Client: The site I want to cover mixes greasy and charged chemistry. On the target's helices, C9, V13, L14 and L63 offer nonpolar surface, while E27, D30 and E31 are acidic and R5, R10 and R64 are basic. A binder has to bury the first group and answer both kinds of charge. The target is the recombinase domain-containing protein from Rhodococcus sp. KBW08, possibly just one domain of it.
Target sequence: MLCPRPVLCRILVLRNTGRTMQYICDELNDEGIRTPAGKAVWRRNTISRLLKTAAAGEIRKELRMPECISIFGGDVLQEGGERLAA
The starting binder is a 94-residue minibinder.
Starting binder sequence: DSKRLRDGRMIVGRRNNLVYVLVRLDGIWFALTFEIKPDGTVTPRYIKMDYPDDVTIEPIDEPDRVTVRITVGKDKWVEVTVDKNGNVTIRIKN

Here is the predicted structure of the unmutated complex.
Amino acid sequence: MLCPRPVLCRILVLRNTGRTMQYICDELNDEGIRTPAGKAVWRRNTISRLLKTAAAGEIRKELRMPECISIFGGDVLQEGGERLAA
Amino acid sequence: DSKRLRDGRMIVGRRNNLVYVLVRLDGIWFALTFEIKPDGTVTPRYIKMDYPDDVTIEPIDEPDRVTVRITVGKDKWVEVTVDKNGNVTIRIKN
Repeated sequence: MLCPRPVLCRILVLRNTGRTMQYICDELNDEGIRTPAGKAVWRRNTISRLLKTAAAGEIRKELRMPECISIFGGDVLQEGGERLAA
Repeated sequence: DSKRLRDGRMIVGRRNNLVYVLVRLDGIWFALTFEIKPDGTVTPRYIKMDYPDDVTIEPIDEPDRVTVRITVGKDKWVEVTVDKNGNVTIRIKN
């Protein structure tokens, strides 16, 4: 079962910009988007598995994302995780 | 009309010389990447996706910034502008 590219792309951008897997689940659940398996609830494990797929890898290449997932917020951040004054 | 109430929502992320923008228009999320080069050139990138036939995405180049205009149908649009300093602004008609 394949994740639609718009959904997978959003997951990847949110993750790469520092959002937690739980935040991503909450966003998708609030919008009522079903999982690729057709389930009503996104869980962190669902996100984790999707991030490791070949499809995710292709989108990372298209968006020039680093392989390492950022763990900091999605606004103005330096590499290495320290937030600078905006 | 909760779909319209969420239009214009924008999430911005920055990493190195890249600016990532997620923007919502007509219930569709668009993912844009902007590369800011050392000479101040801003280059947009976007992924081909299965958008409805009435969606257009076009760049508008200006000195030291670029605007990407996304149009849905005849009268809904959003413009995301990124300049060489990484500042992001949005204009929307929904």

Consultant: One caution first: nobody has measured this binding, so every structure and every outcome here is a computed prediction. I compare each mutant with the parent, meaning the best design so far. The starting binder has no pose the model trusts, so its contacts are unknown.

Client: Then take A31I, in the binder's strand 3. What does a larger nonpolar side chain do there?

Consultant: What A31 touches can't be said, for want of a trusted pose. The change is predicted to improve binding, and A31I becomes the parent. In the new model, I31 lies against the target's C9 and V13. Isoleucine probably helps by covering more nonpolar surface than alanine's single methyl can.

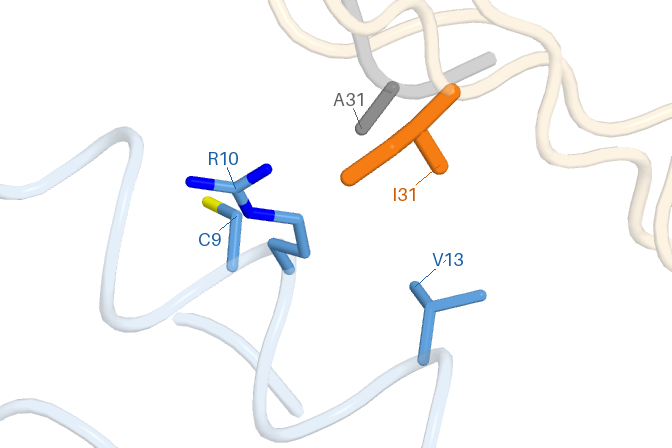
A31I in the binder, with the old side chain in gray, the new one in orange and the target's C9, R10 and V13 in blue. These views use one predicted model apiece and draw its polar contacts as dashes; some don't hold up in repeat predictions, and the text doesn't count them.

Client: Next is R45T, in strand 4 of the binder. It trades a charged side chain for a small polar one.

Consultant: In the parent, R45 sits close to the target's R64, positive beside positive. The mutant outperforms the parent in silico and replaces it. T45 makes no lasting contact with the target, so the likely gain is the removal of a repulsion.

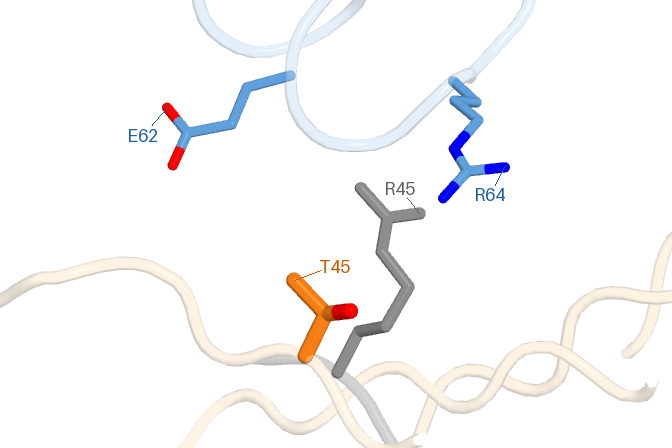
R45T in the binder, near the target's E62 and R64.

Client: What about a triple mutant, R4K/K48F/I60K? Positions 4 and 48 are in loops, and 60 is in strand 5.

Consultant: R4 packs against the target's Y23, D26 and E27 and forms salt bridges with E27 and D30. K48 gives a backbone hydrogen bond to the target's R5, and I60 has no steady contact. Predicted binding is severely reduced, so the parent stays. The model no longer settles on a trusted pose, which leaves no contacts to explain the loss and no way to divide it among the three changes.

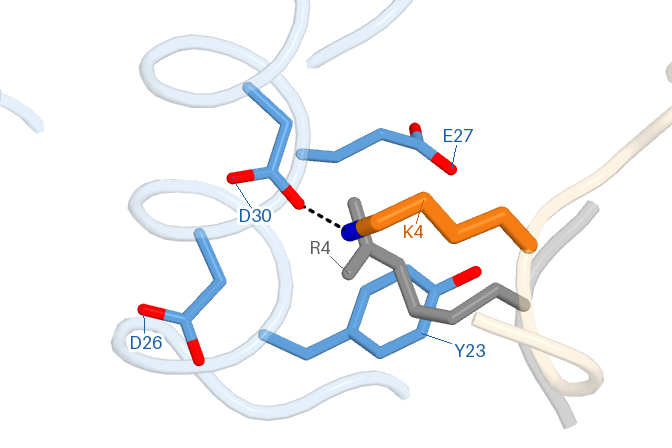
R4K in the binder, near the target's Y23, D26, E27 and D30.

Client: Suppose R4K and K48F stay together, but the third change is D61N, also in strand 5: R4K/K48F/D61N.

Consultant: R4 and K48 start with the contacts just described, and D61 has no steady one. The modelled interaction gets weaker, though less drastically than in the previous mutant, and the parent is kept. K4 holds its salt bridge with the target's D30 but loses the one with E27. F48 leans on R5 without the backbone hydrogen bond, and N61 still touches nothing steadily. The pose also shifts, and the binder's V12 leaves the target's L77. The lost contacts fit the result, but they don't single out one change.

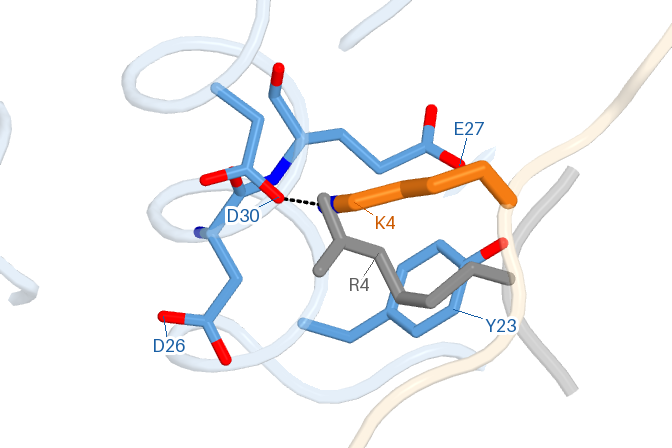
R4K in the binder within the R4K/K48F/D61N mutant, near the target's Y23, D26, E27 and D30.

Client: M49F puts an aromatic ring in the loop beside position 48. Does the ring find a use?

Consultant: M49 rests on the target's P6. Predicted binding is essentially unchanged, so the parent stays. F49 covers P6 and reaches C9 as well. Both side chains are large and nonpolar, which may be why one can stand in for the other.

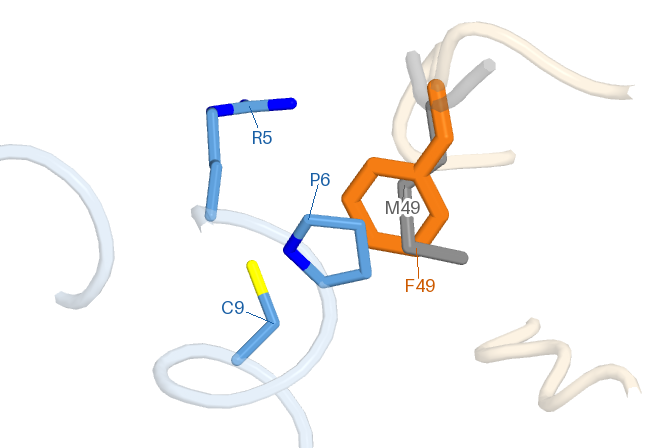
M49F in the binder, near the target's R5, P6 and C9.

Client: Y20F, in strand 2, removes only a hydroxyl. Is that a small matter?

Consultant: Y20 packs against the target's L63 and M65, and its side chain hydrogen-bonds to the backbone of L63 and R64. Losing the hydroxyl is predicted to diminish binding greatly, and the mutant is dropped. No trusted pose remains, so the new contacts are unknown. Still, phenylalanine keeps the ring and can't make those hydrogen bonds, which makes their loss the natural suspect.

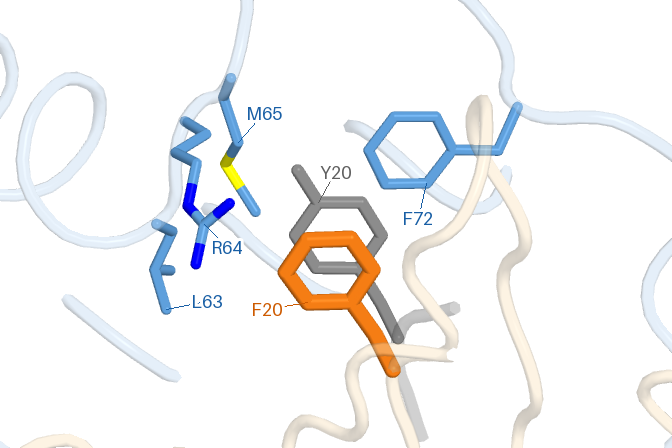
Y20F in the binder, near the target's L63, R64, M65 and F72.

Client: Back to strand 3 for I31V, which trims the isoleucine by one carbon.

Consultant: I31 covers the target's C9 and V13. The mutant underperforms the parent in silico and is not carried forward. V31 still meets C9 and V13, and even adds L63, so a count of neighbors would mislead here. The smaller side chain probably fills the nonpolar site less well.

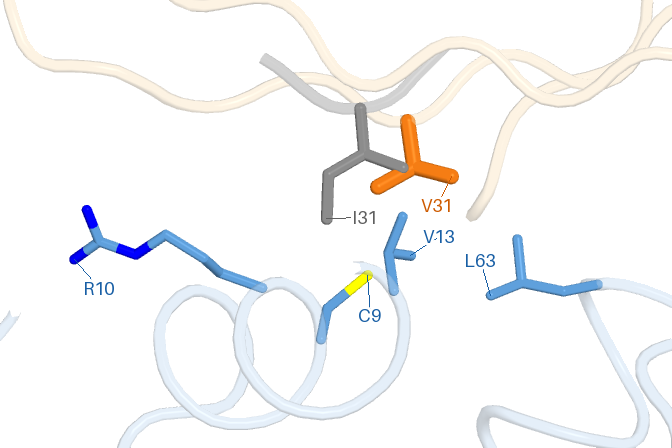
I31V in the binder, near the target's C9, R10, V13 and L63.

Client: And K48F/M49F, two aromatic rings side by side in the loop?

Consultant: K48 supplies the backbone hydrogen bond to the target's R5, and M49 sits on P6. Predicted binding is reduced, and the parent remains. F49 keeps P6, but F48 has no steady contact, and the binder's R4 no longer packs on the target's E27. M49F alone was neutral, so suspicion falls on K48F, either by itself or in this pairing.

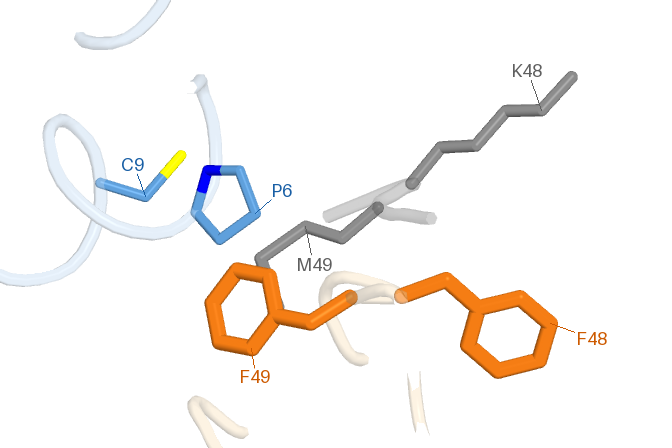
K48F/M49F in the binder, near the target's P6 and C9.

Client: I28Q/P44F changes strands 3 and 4. Do those residues face the target at all?

Consultant: Neither I28 nor P44 has a steady target contact. Even so, the mutant is predicted to boost binding by a large margin, and it becomes the parent. Q28 and F44 don't touch the target either. Instead the pose shifts: the binder's L5 now packs on the target's E31, R9 forms a salt bridge with E27, and Y20 reaches V13. In exchange, R4 stops packing on E27, and I11 leaves T17 and R19. The new contacts fit the gain, but why these two changes bring them about isn't clear, nor is which one matters.

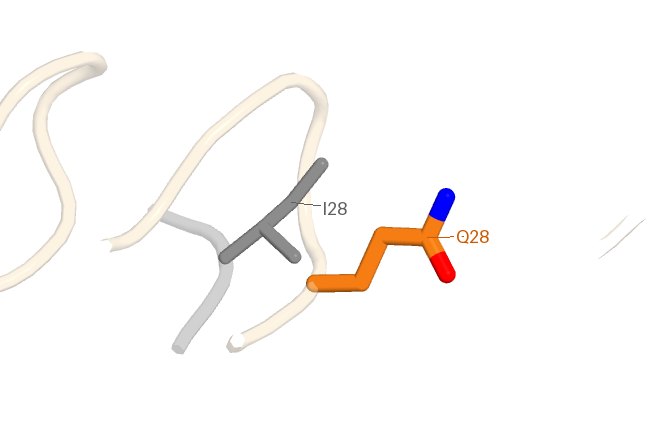
I28Q in the binder, with no target residue close enough to be drawn.

Client: With that parent, consider I11T/Y20T/E35D, spread over strands 1, 2 and 3.

Consultant: I11 only grazes the target's L14, R19, Y23 and E27. Y20 packs on V13, T17, L63 and M65 and hydrogen-bonds to the backbone of L63, while E35 has a salt bridge with R64. The modelled interaction gets far weaker, and the parent stands. T11 packs on T17 and hydrogen-bonds to D75, and D35 keeps its salt bridge. T20, however, retains only V13. In the shifted pose, the binder's R9 and M10 pick up L77 and V76, while R4 loses its bridge to E27. Threonine is probably too small to replace tyrosine's broad contact, though three changes came together.

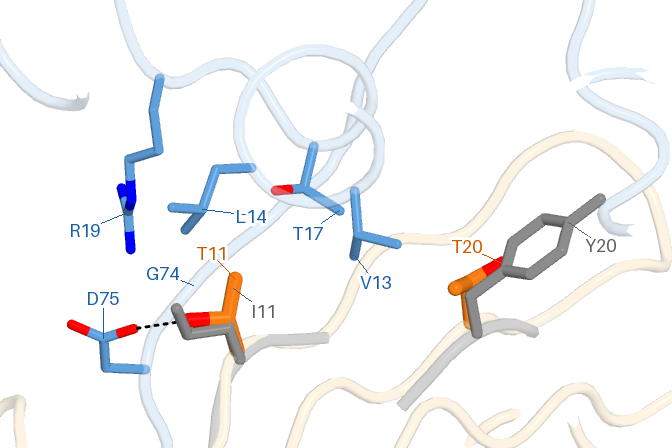
I11T and Y20T in the binder, with the old binder laid onto the new pose, near the target's V13, L14, T17, R19, G74 and D75.

Client: R9K/R24N, in strands 1 and 2, alters two basic residues that face the acidic patch.

Consultant: R9 bridges to the target's E27, and R24 to E31. Predicted binding holds level, and the parent is retained. K9 keeps its salt bridge, while N24, now uncharged, has no steady contact. The binder's R4 loses its bridges to E27 and D30, and L5 leaves E31, but R6 steps in with a salt bridge to D30 and packing on E31. Neighboring basic residues seem able to cover for one another.

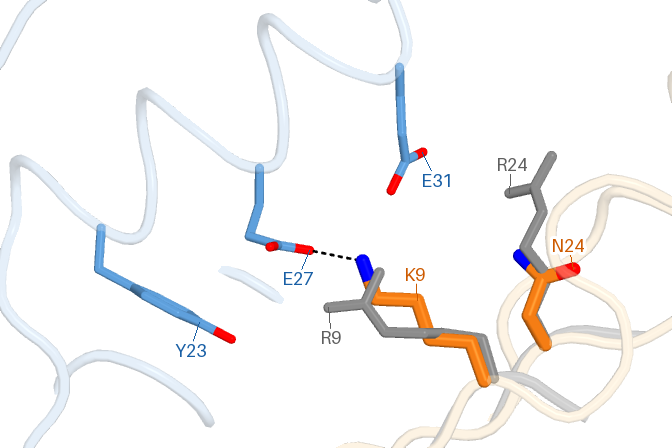
R9K/R24N in the binder, near the target's Y23, E27 and E31.

Client: K48F has only appeared in company so far. What does it do alone?

Consultant: K48 still offers its backbone hydrogen bond to the target's R5. On its own, the change is predicted to weaken binding, so it is left out. F48 keeps that same hydrogen bond, and the pose shifts. The listed contacts therefore don't explain the loss.

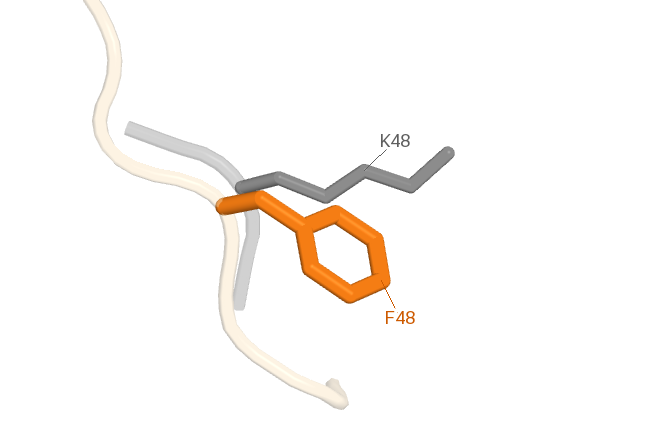
K48F in the binder, with the old binder laid onto the new pose and no target residue close enough to be drawn.

Client: R4V deletes a positive charge from the first loop. Surely the acidic patch notices?

Consultant: R4 has salt bridges with the target's E27 and D30. Yet the mutant comes out about even with the parent, which stays in place. V4 packs on D30 without any bridge, and the pose shifts. The binder's other basic residues may supply enough charge to make up for the loss.

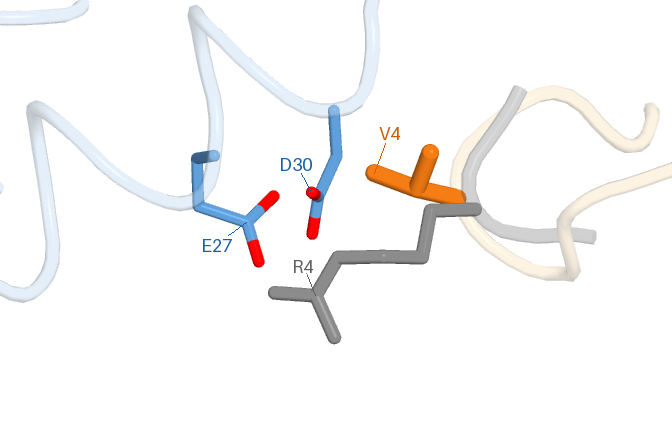
R4V in the binder, near the target's E27 and D30.

Client: L18Q, in strand 2, swaps a nonpolar side chain for a polar one of similar length.

Consultant: L18 lies against the target's R64. The swap makes no real difference to predicted binding, and the parent is kept. Q18 just brushes R64, but in the shifted pose the binder's R15 packs on the target's N16, which may offset the weaker contact.

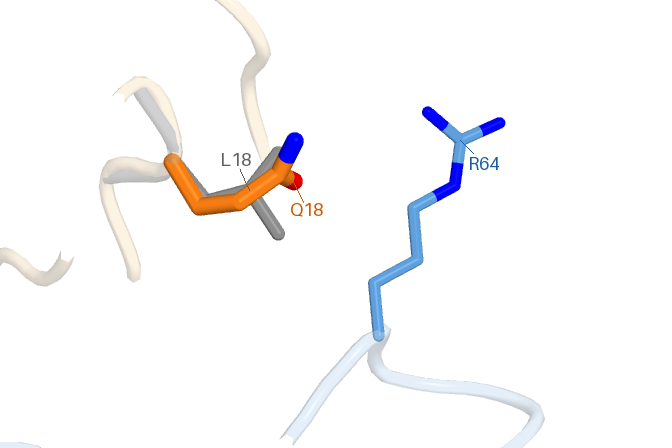
L18Q in the binder, with the old binder laid onto the new pose, near the target's R64.

Client: Y20F/I47T revisits the tyrosine and also shrinks a nonpolar loop residue.

Consultant: Y20 has the packing and the hydrogen bond to L63's backbone described for this parent, and I47 also packs on the target's L63. Predicted binding drops sharply, and the mutant is rejected. It has no trusted pose. Y20F did similar damage by itself in an earlier parent, so the missing hydroxyl is a likely contributor; the share due to I47T is unknown.

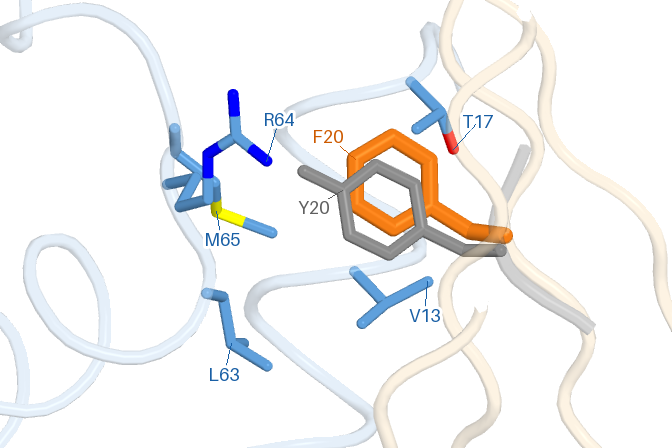
Y20F in the binder, laid onto the earlier design's pose, near the target's V13, T17, L63, R64 and M65.

Client: R15Q/I31L pairs a lost charge in strand 1 with a reshaped nonpolar side chain in strand 3.

Consultant: R15 hydrogen-bonds to the backbone of the target's N16 and packs on P66, while I31 covers C9 and R10. The mutant falls far short of the parent in silico, so nothing carries over. Q15 keeps P66 but not the hydrogen bond. L31 moves to V13 and L63, and the binder's Y20 loses V13 as the pose shifts. Those losses are plausible causes, but the two changes can't be separated.

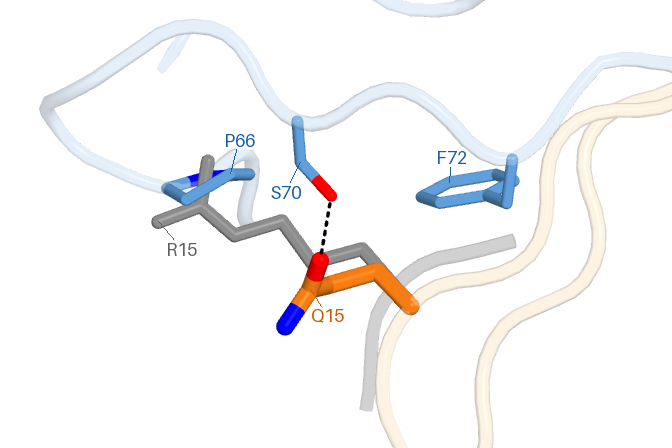
R15Q in the binder, with the old binder laid onto the new pose, near the target's P66, S70 and F72.

Client: And R4K/T33L/K37E, one change in the first loop and two in strand 3?

Consultant: R4 bridges to the target's E27 and D30, T33 barely meets L63, and K37 has no steady contact. Predicted binding is improved, and this mutant becomes the parent. K4 keeps both salt bridges and also packs on D30. L33 grazes L63 and R64, E37 touches nothing steadily, and the binder's R15 gains packing on N16. Keeping the positive charge at position 4 fits the result, but no single change can claim the gain.

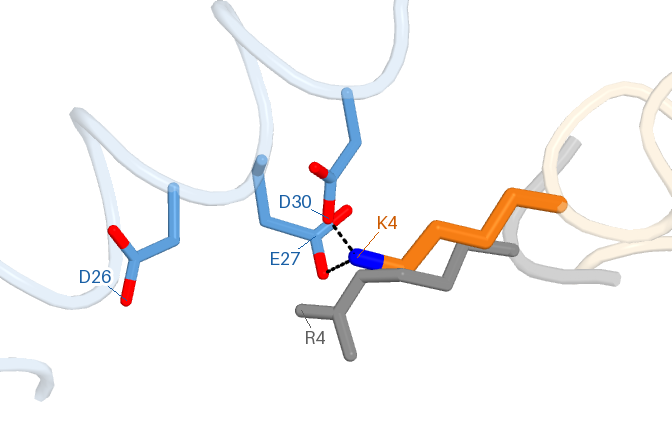
R4K in the binder, near the target's D26, E27 and D30.

Client: Which design stands at the end?

Consultant: This last parent, which carries A31I, R45T, I28Q, P44F, R4K, T33L and K37E. It is predicted to bind far better than the starting binder, with a confident modelled interface.
Final binder sequence: DSKKLRDGRMIVGRRNNLVYVLVRLDGQWFILLFEIEPDGTVTFTYIKMDYPDDVTIEPIDEPDRVTVRITVGKDKWVEVTVDKNGNVTIRIKN

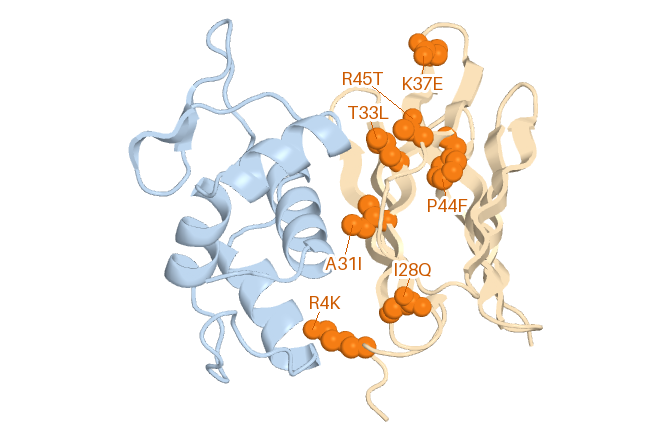
The whole final complex, with the target in pale blue, the binder in pale orange and the side chains that differ from the start as orange spheres.

Client: So what does this target want from a binder?

Consultant: The predictions favor a nonpolar center with charges matched around it. At the center, binder position 20 wants tyrosine: its ring covers the target's V13, T17, L63 and M65, and its hydroxyl reaches L63's backbone. Every replacement tried there coincides with a large predicted loss, and Y20F does so alone. Position 31 favors isoleucine over alanine or valine; leucine was tried only alongside R15Q. L22 also fills this center, against R10, V13 and L14, but was never varied.

Client: And the charges?

Consultant: Toward E27, D30 and E31, the binder wants basic side chains, as at K4, R9 and R24. No single one looks essential, since R4V and R9K/R24N are both neutral. Toward R64, an acid such as E35 suits, whereas an arginine at position 45 is best avoided. R15 makes useful contacts with N16 and P66, though its value was never isolated.

Client: What about the loop, and the positions that touch nothing?

Consultant: Position 49 needs a large nonpolar side chain over P6, and methionine or phenylalanine will do. Avoid phenylalanine at 48: every mutant with it is predicted to be worse, including the single one, for reasons the contacts don't show. Finally, don't dismiss residues away from the interface. I28Q/P44F came with a large predicted gain without either residue touching the target.